# Binding a strand edge and helix on 3-dehydroquinate dehydratase

An exposed β-strand edge poses a chemical problem: its backbone can already hydrogen-bond with water, so a binder must replace that water with well-aligned partners while fitting the surrounding side chains. On this target, 3-dehydroquinate dehydratase from Salinispora arenicola, the surroundings include loops and a helix bearing both hydrophobic and charged residues.

Target sequence: MRVYVLNGPNLGRLGTRQPEVYGTTTYADLVELCQRTGRELGLEVVVRQTDAEHELLGWLHEAADLGAAVVLNPAAWSHYSVAVRDACALLRAPLVEVHISNIHAREPFRHQSVVSAVATGVICGLGVDGYRLALYHLAARHR

Starting 67-residue minibinder: GKVIEVVELKEGKIKVIVNIDPNNEGYDREEYEKEKEEILEKYKDNKDFIEMYKELIKILDKKLGWN

In silico complex, binder last:
Amino acid sequence: MRVYVLNGPNLGRLGTRQPEVYGTTTYADLVELCQRTGRELGLEVVVRQTDAEHELLGWLHEAADLGAAVVLNPAAWSHYSVAVRDACALLRAPLVEVHISNIHAREPFRHQSVVSAVATGVICGLGVDGYRLALYHLAARHR
Amino acid sequence: GKVIEVVELKEGKIKVIVNIDPNNEGYDREEYEKEKEEILEKYKDNKDFIEMYKELIKILDKKLGWN
């Protein structure tokens, strides 16, 4: 099973700031974690990150066309982007939404995600291990 | 506070919220162990959730240092 692990704005900067919120794991470490987890589970994992909304939409369209499953951390787009939500609704395989922090313990404008309504499930507050957990869930559903 | 919160969403979807970031304090080991048993029993027939949840428990036990 192919899985696109897609990451929204600023996640390319993971590990270089706010270690008290996000820890010291870099984006490169996150990519390695997802790829290693994929190998353990027999998943074909593709990991991407963008700060450009149109690029994320293109990747979601690609995943929809291929019938690929998706792990998505939409970052700030979670809270307002109907475009991202509508692209997620095109997916033909499961979508797991991931947030590194517990967004419900942060500012009120982070408490709601427009993506969650079209996601198969949501994981927040587990740090980068949320990605590993999401891949476990997708593997279990596929079997 | 609870370490794990499982929220049922519309159409049988599930959200898992973990409360162990640096700003969450007051974890209770007895309460955590009780919650684990309750969630395992509640979702015992949902095999894909249970497989994921067991991996979550391994991760959390290691992070909390109780294992």

The binder's second strand pairs with target V122 and C124, and its second helix lies along the target helix. All structures and outcomes here are computed predictions, and none has been tested experimentally. Each step is made from and compared with the reference, the best design so far, and its substitutions are carried forward only if they improve on it.

## The paired strand and neighboring helix

Problem: Binder I14 shares a backbone hydrogen bond with target V122, while K15 rests on V122 and hydrogen-bonds to H104. Does I14->V + K15->T disrupt association?

Solution: Yes, predicted association is severely disrupted. V14 only grazes target T120, G121 and V122, and T15 scarcely reaches V122. Both residues generally suit strands, but may be too short here.

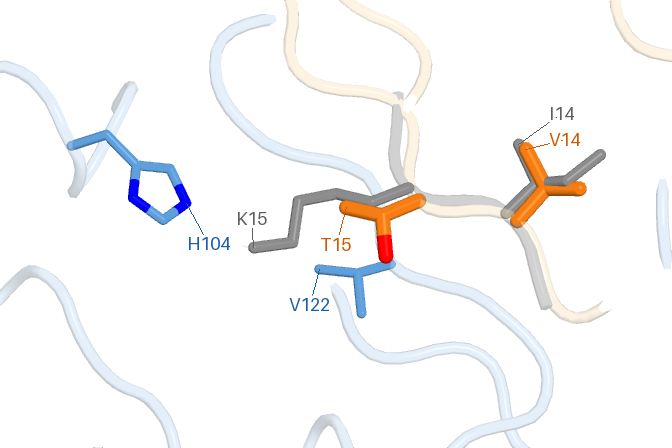
I14->V + K15->T beside target H104 and V122, with old side chains gray, new ones orange and target residues blue. In every panel, a dashed line is a polar contact in that particular model; the text follows the consensus of the predictions, so the two can differ.

Problem: Binder K13 hydrogen-bonds to the backbone of target A117 and A119 and contacts T120, while V16 pairs with V122 and C124. Does K13->R + V16->A retain less affinity than the reference?

Solution: Yes, it is predicted to retain far less. No reliable bound arrangement emerges. Alanine may weaken the pairing strand, although the two effects are not separated.

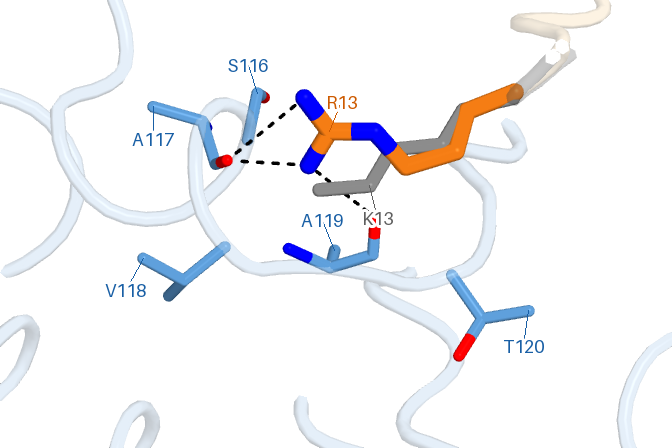
K13->R beside target residues S116 to T120.

Problem: Binder L56 nestles against target L126 and L133. Where does L56->W belong: stronger binder, weaker binder or no change?

Solution: It is a much weaker binder in the model, with no dependable placement on the target. Tryptophan is probably too bulky for the space that leucine fills.

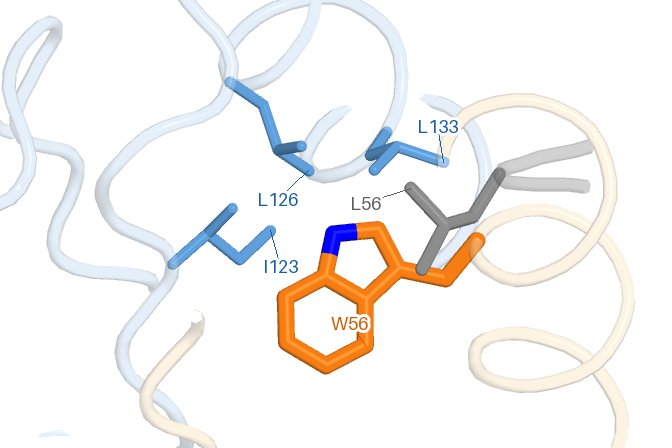
L56->W near target I123, L126 and L133.

## The strand's end and adjoining loop

Problem: Binder I17 leans on target H104, while R29, in the binder's first helix, has no steady target contact. Does I17->E + R29->K disrupt association?

Solution: Yes, modelled association is badly disrupted, and the binder's position becomes uncertain. Putting a charge at a nonpolar contact seems a likelier cause than the conservative substitution at 29.

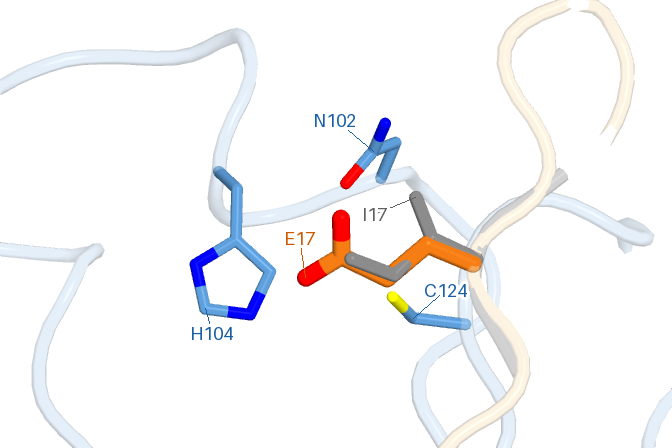
I17->E near target N102, H104 and C124.

Problem: Binder loop residue I20 just brushes target G125. Does I20->L retain less affinity than the reference?

Solution: No, it holds more predicted affinity and becomes the reference. L20 makes no consistent target contact, so the contacts do not explain the gain.

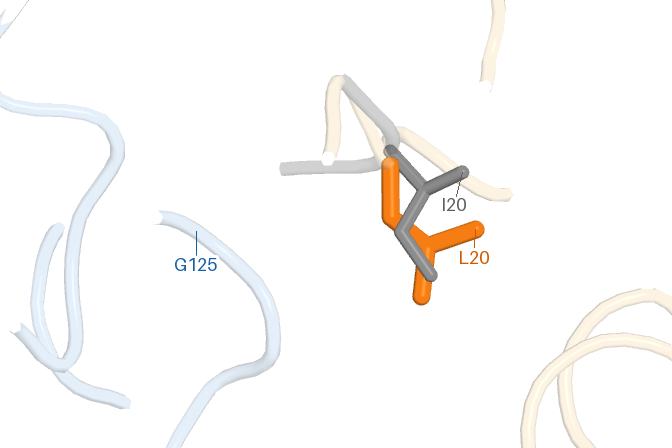
I20->L near target G125.

Problem: Binder I17 lies against target H104. Does I17->T make a stronger binder, a weaker binder or no change?

Solution: A much weaker binder is predicted. T17 contacts target N102 and C124 instead, and binder D48 loses target R141. The smaller, more polar threonine may cover the histidine ring poorly.

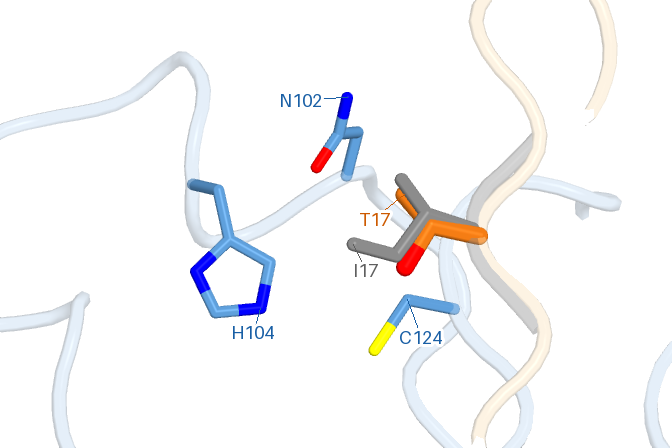
I17->T with target N102, H104 and C124.

Problem: Does I17->R, replacing that same isoleucine beside target H104, disrupt association?

Solution: Yes, computed association suffers greatly, and no clear binding geometry remains. A long, charged side chain appears ill suited to this position.

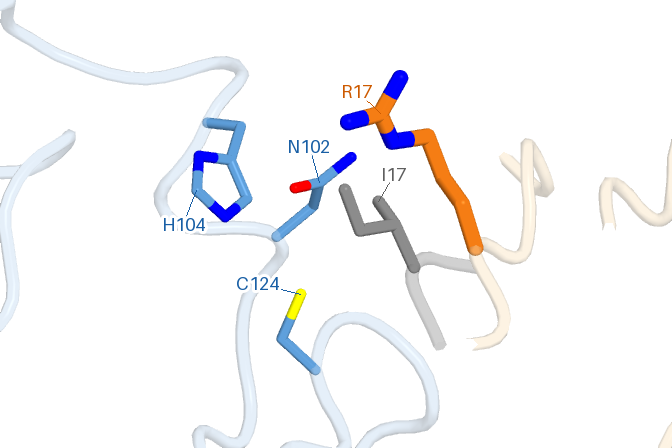
I17->R with target N102, H104 and C124.

## The target's loops and helical face

Problem: Binder K13 hydrogen-bonds to target A117 and A119, while V18 pairs with C124 and covers G125 and L126. Does K13->Y + V18->H retain less affinity than the reference?

Solution: Yes, expected affinity is far lower. Both new residues merely skim the target. Binder I14 and N19 lose their hydrogen bonds to target V122 and N102, and binder I59 shifts from L126 to L133. One or both rings may pry the strand away.

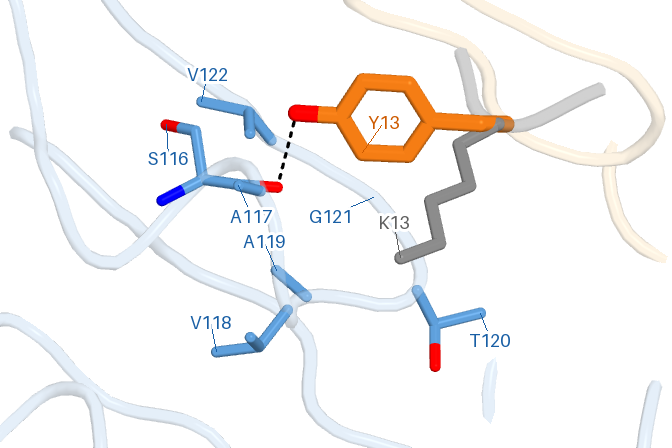
K13->Y beside target residues S116 to V122.

Problem: Binder E55 forms a salt bridge with target R132 and touches L133 and Y136, while L60 meets L126. Is E55->G + L60->I stronger, weaker or unchanged?

Solution: Predicted binding is much weaker, without a trustworthy bound structure. Glycine removes the charged side chain and tends to destabilize helices, a plausible cause, though I60 may contribute.

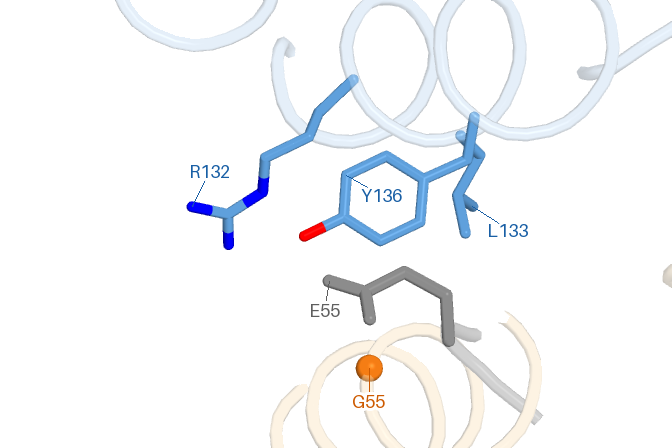
E55->G facing target R132, L133 and Y136.

Problem: Binder K13 bonds to the target loop at A117 and A119, and V16 pairs with V122 and C124. Does K13->I + V16->W disrupt association?

Solution: Yes, the model predicts major disruption. W16 keeps the pairing and adds contact with target I123, but I13 touches A117 without hydrogen bonding. Binder D48 and E51 lose contact with target R141 and A140, respectively. Lost donors, added bulk or both could be responsible.

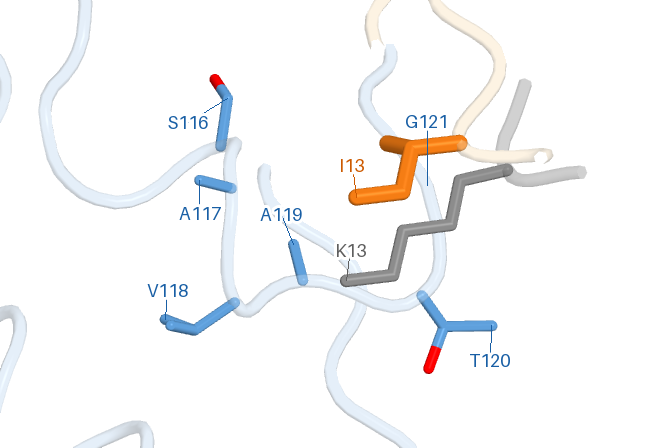
K13->I beside target residues S116 to G121.

Problem: Binder L20 has no regular target partner, whereas E55 engages R132, L133 and Y136. Does L20->E + E55->Q retain less affinity than the reference?

Solution: Yes, computed affinity falls sharply. Q55 keeps only target Y136, and E20 grazes N102 and G125. Binder I17 gains target C124, while K63 loses its packing against D129. The missing salt bridge to R132 probably matters, but E20 may also carry a cost.

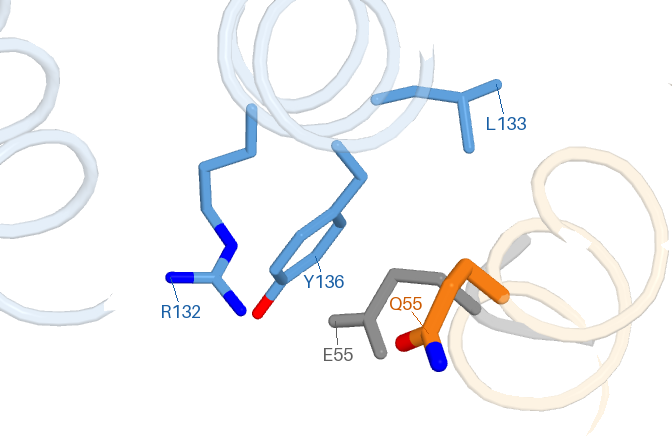
E55->Q facing target R132, L133 and Y136.

Problem: Binder K13 hydrogen-bonds to target A117 and A119, while K15 bonds to H104 and touches V122. Which bin fits K13->R + K15->R: stronger, weaker or no change?

Solution: Modelled binding is much weaker, despite the conserved charges. R13 keeps both loop hydrogen bonds, whereas R15 contacts target H104 and V122 without one. That loss suggests position 15 is the more sensitive.

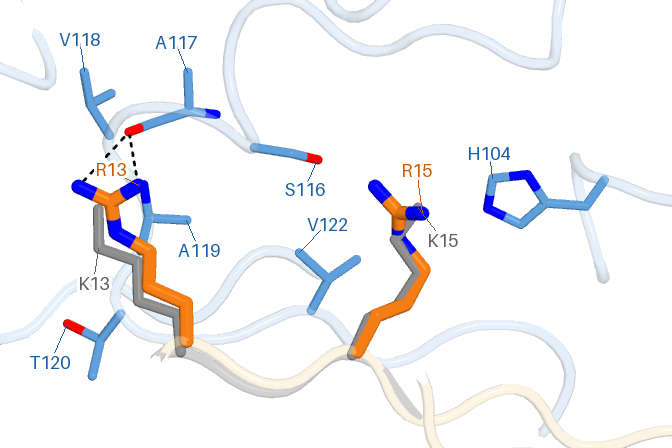
K13->R + K15->R with target H104, S116 to T120, and V122.

Problem: Binder V16 pairs with target V122 and C124, and D61 has no lasting target contact. Does V16->I + D61->E disrupt association?

Solution: No, association is predicted to improve, and both substitutions join the reference. I16 keeps the pairing and E61 still lacks a steady partner, while binder D48 and L60 lose target R141 and L126, respectively. Isoleucine may fill space better, but the contacts offer no clear explanation.

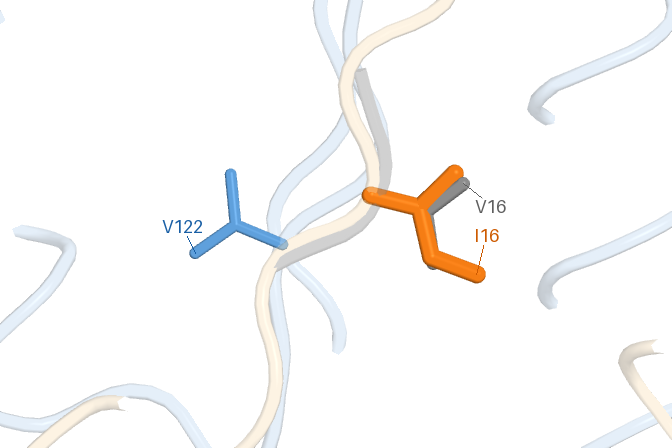
V16->I beside target V122.

Problem: Binder M52 sits against target L133 and H137. Does M52->F retain less affinity than the reference?

Solution: Yes, far less is predicted, and the binder cannot be placed reliably. A rigid ring probably fits poorly where flexible methionine can bend.

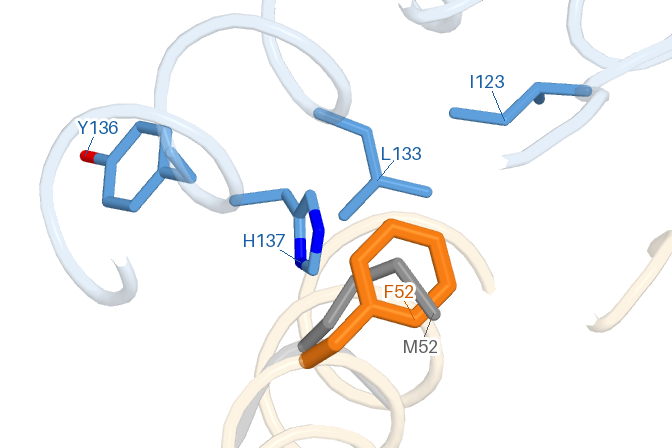
M52->F among target I123, L133, Y136 and H137.

## The binder's hairpin and hydrophobic flank

Problem: L9, on the binder's first strand, lightly touches target S116 and V122, while K13 bonds to A117 and A119. Is L9->Y + K13->R a stronger binder, a weaker binder or no different?

Solution: It is a stronger binder by prediction and becomes the reference. Y9 rests against target S116 and V122 and hydrogen-bonds to the backbone of S116 and A119. R13 preserves the loop bonds and contacts V118. Binder K15 gains packing against target H104, and D48 regains R141. Tyrosine's added bonds plausibly help, though neither substitution is tested alone.

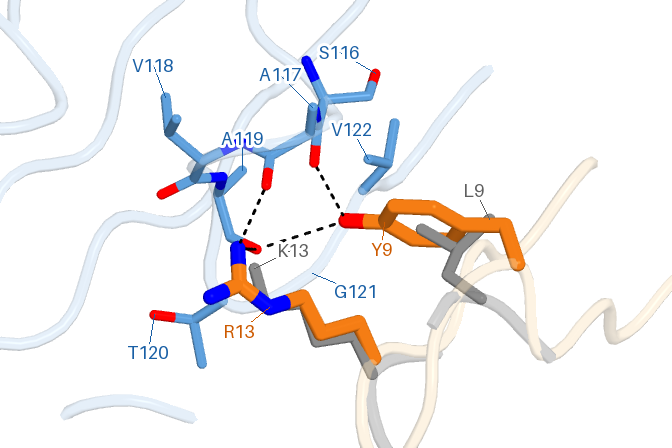
L9->Y + K13->R along target residues S116 to V122.

Problem: Binder Y9 engages target S116, A119 and V122, while I59 contacts L126, D129 and R132. Does Y9->N + I59->E disrupt association?

Solution: Yes, severe disruption is predicted, leaving the complex poorly defined. Asparagine may lack the reach of tyrosine, and glutamate may be repelled by target D129.

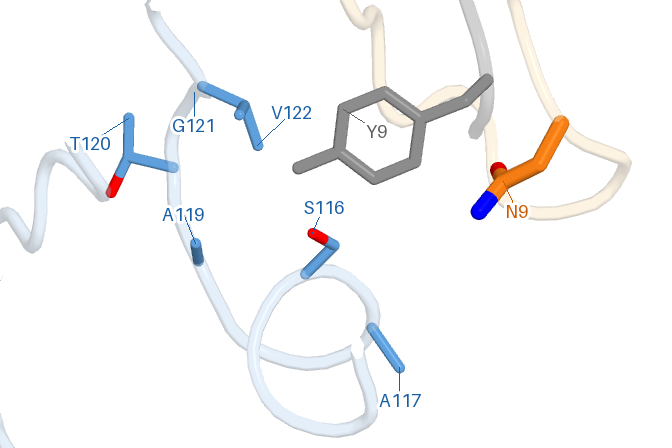
Y9->N near target S116, A119 and V122.

Problem: Binder I17 covers target H104, and N19 hydrogen-bonds to N102. Does I17->R + N19->D retain less affinity than the reference?

Solution: Yes, it retains much less in the model. R17 reaches target N102, H104 and C124, but D19 only brushes N102, and binder Y9 loses both loop hydrogen bonds. Accommodating arginine, already unfavorable alone, may shift the hairpin.

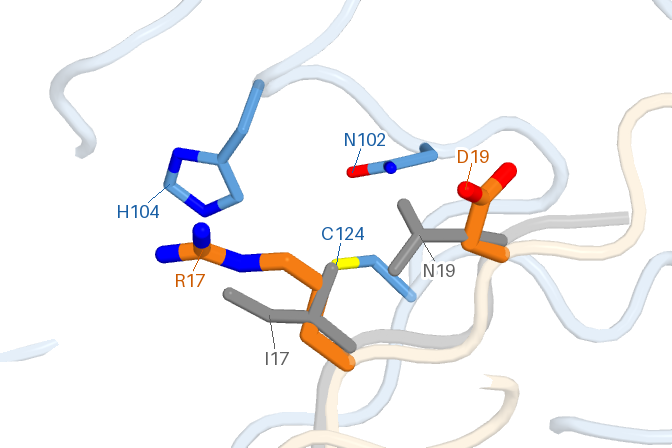
I17->R + N19->D near target N102, H104 and C124.

Problem: Binder Y9 bonds to target S116 and A119, and I17 meets H104. Does Y9->R + I17->P count as stronger, weaker or unchanged?

Solution: Expected binding is far weaker, with no convincing docked arrangement. Proline lacks a backbone NH and probably distorts the strand, while losing tyrosine may add to the cost.

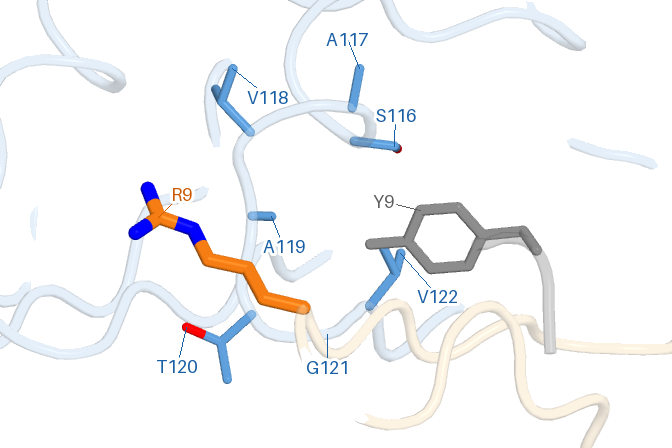
Y9->R, with the variant laid onto the reference's pose, beside target residues S116 to V122.

Problem: Binder I14 pairs with target V122, and L56 fits against L126 and L133. Does I14->T + L56->E disrupt association?

Solution: Yes, computed association is heavily disrupted, and the binding mode is unresolved. Burying glutamate between two leucines is probably costly, although T14 may share responsibility.

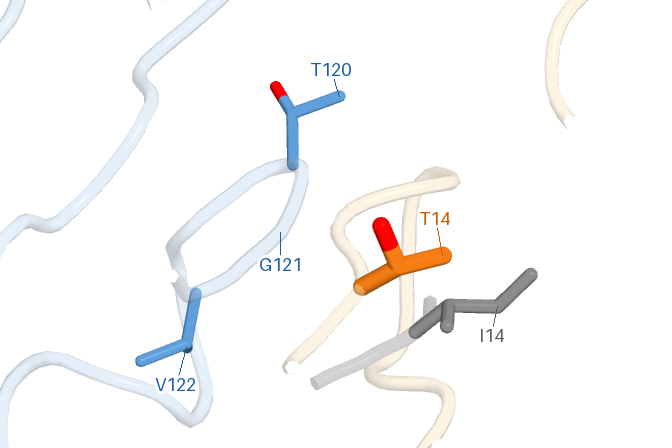
I14->T, with the variant laid onto the reference's pose, beside target T120, G121 and V122.

## The whole interface

The best design carries L9->Y + K13->R + V16->I + I20->L + D61->E. It is predicted to bind far better than the start, with a confidently modelled interface.

Final sequence: GKVIEVVEYKEGRIKIIVNLDPNNEGYDREEYEKEKEEILEKYKDNKDFIEMYKELIKILEKKLGWN

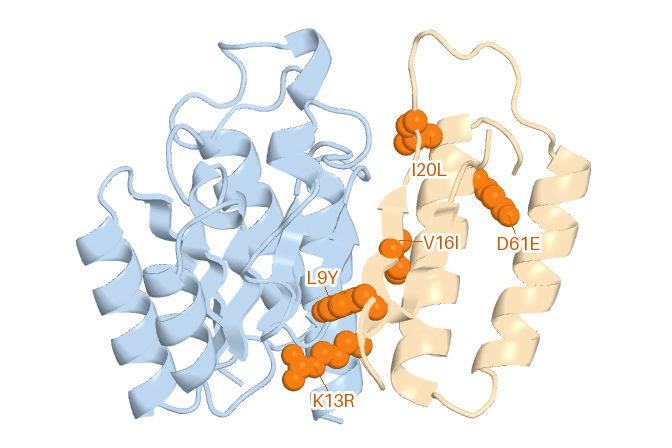
The final complex, with the target pale blue, the binder pale orange and side chains that differ from the start as orange spheres.

The predictions favor a strand whose backbone at binder positions 14, 16 and 18 pairs with target V122 and C124. They prefer β-branched, nonpolar side chains there and at 17, where isoleucine meets target H104. Hydrogen bonds flank this pairing: binder Y9 and R13 reach the backbone of the target's S116 to A119 loop, K15 reaches H104, and N19 reaches N102. Leucine is favored at binder position 20 for reasons the contacts leave open.

On the binder's helix, the predictions favor nonaromatic, hydrophobic M52, L56 and I59 over the target's L126 and L133 patch, bordered by salt bridges from binder E51, E55 and K63 to target R143, R132 and D129. They disfavor bulky rings at 52 and 56 and polar or charged residues at 17. Paired substitutions suggest, less directly, avoiding acids at 56 and 59, proline in the strand, and loss of the hydrogen bond at 15 or the charge at 55.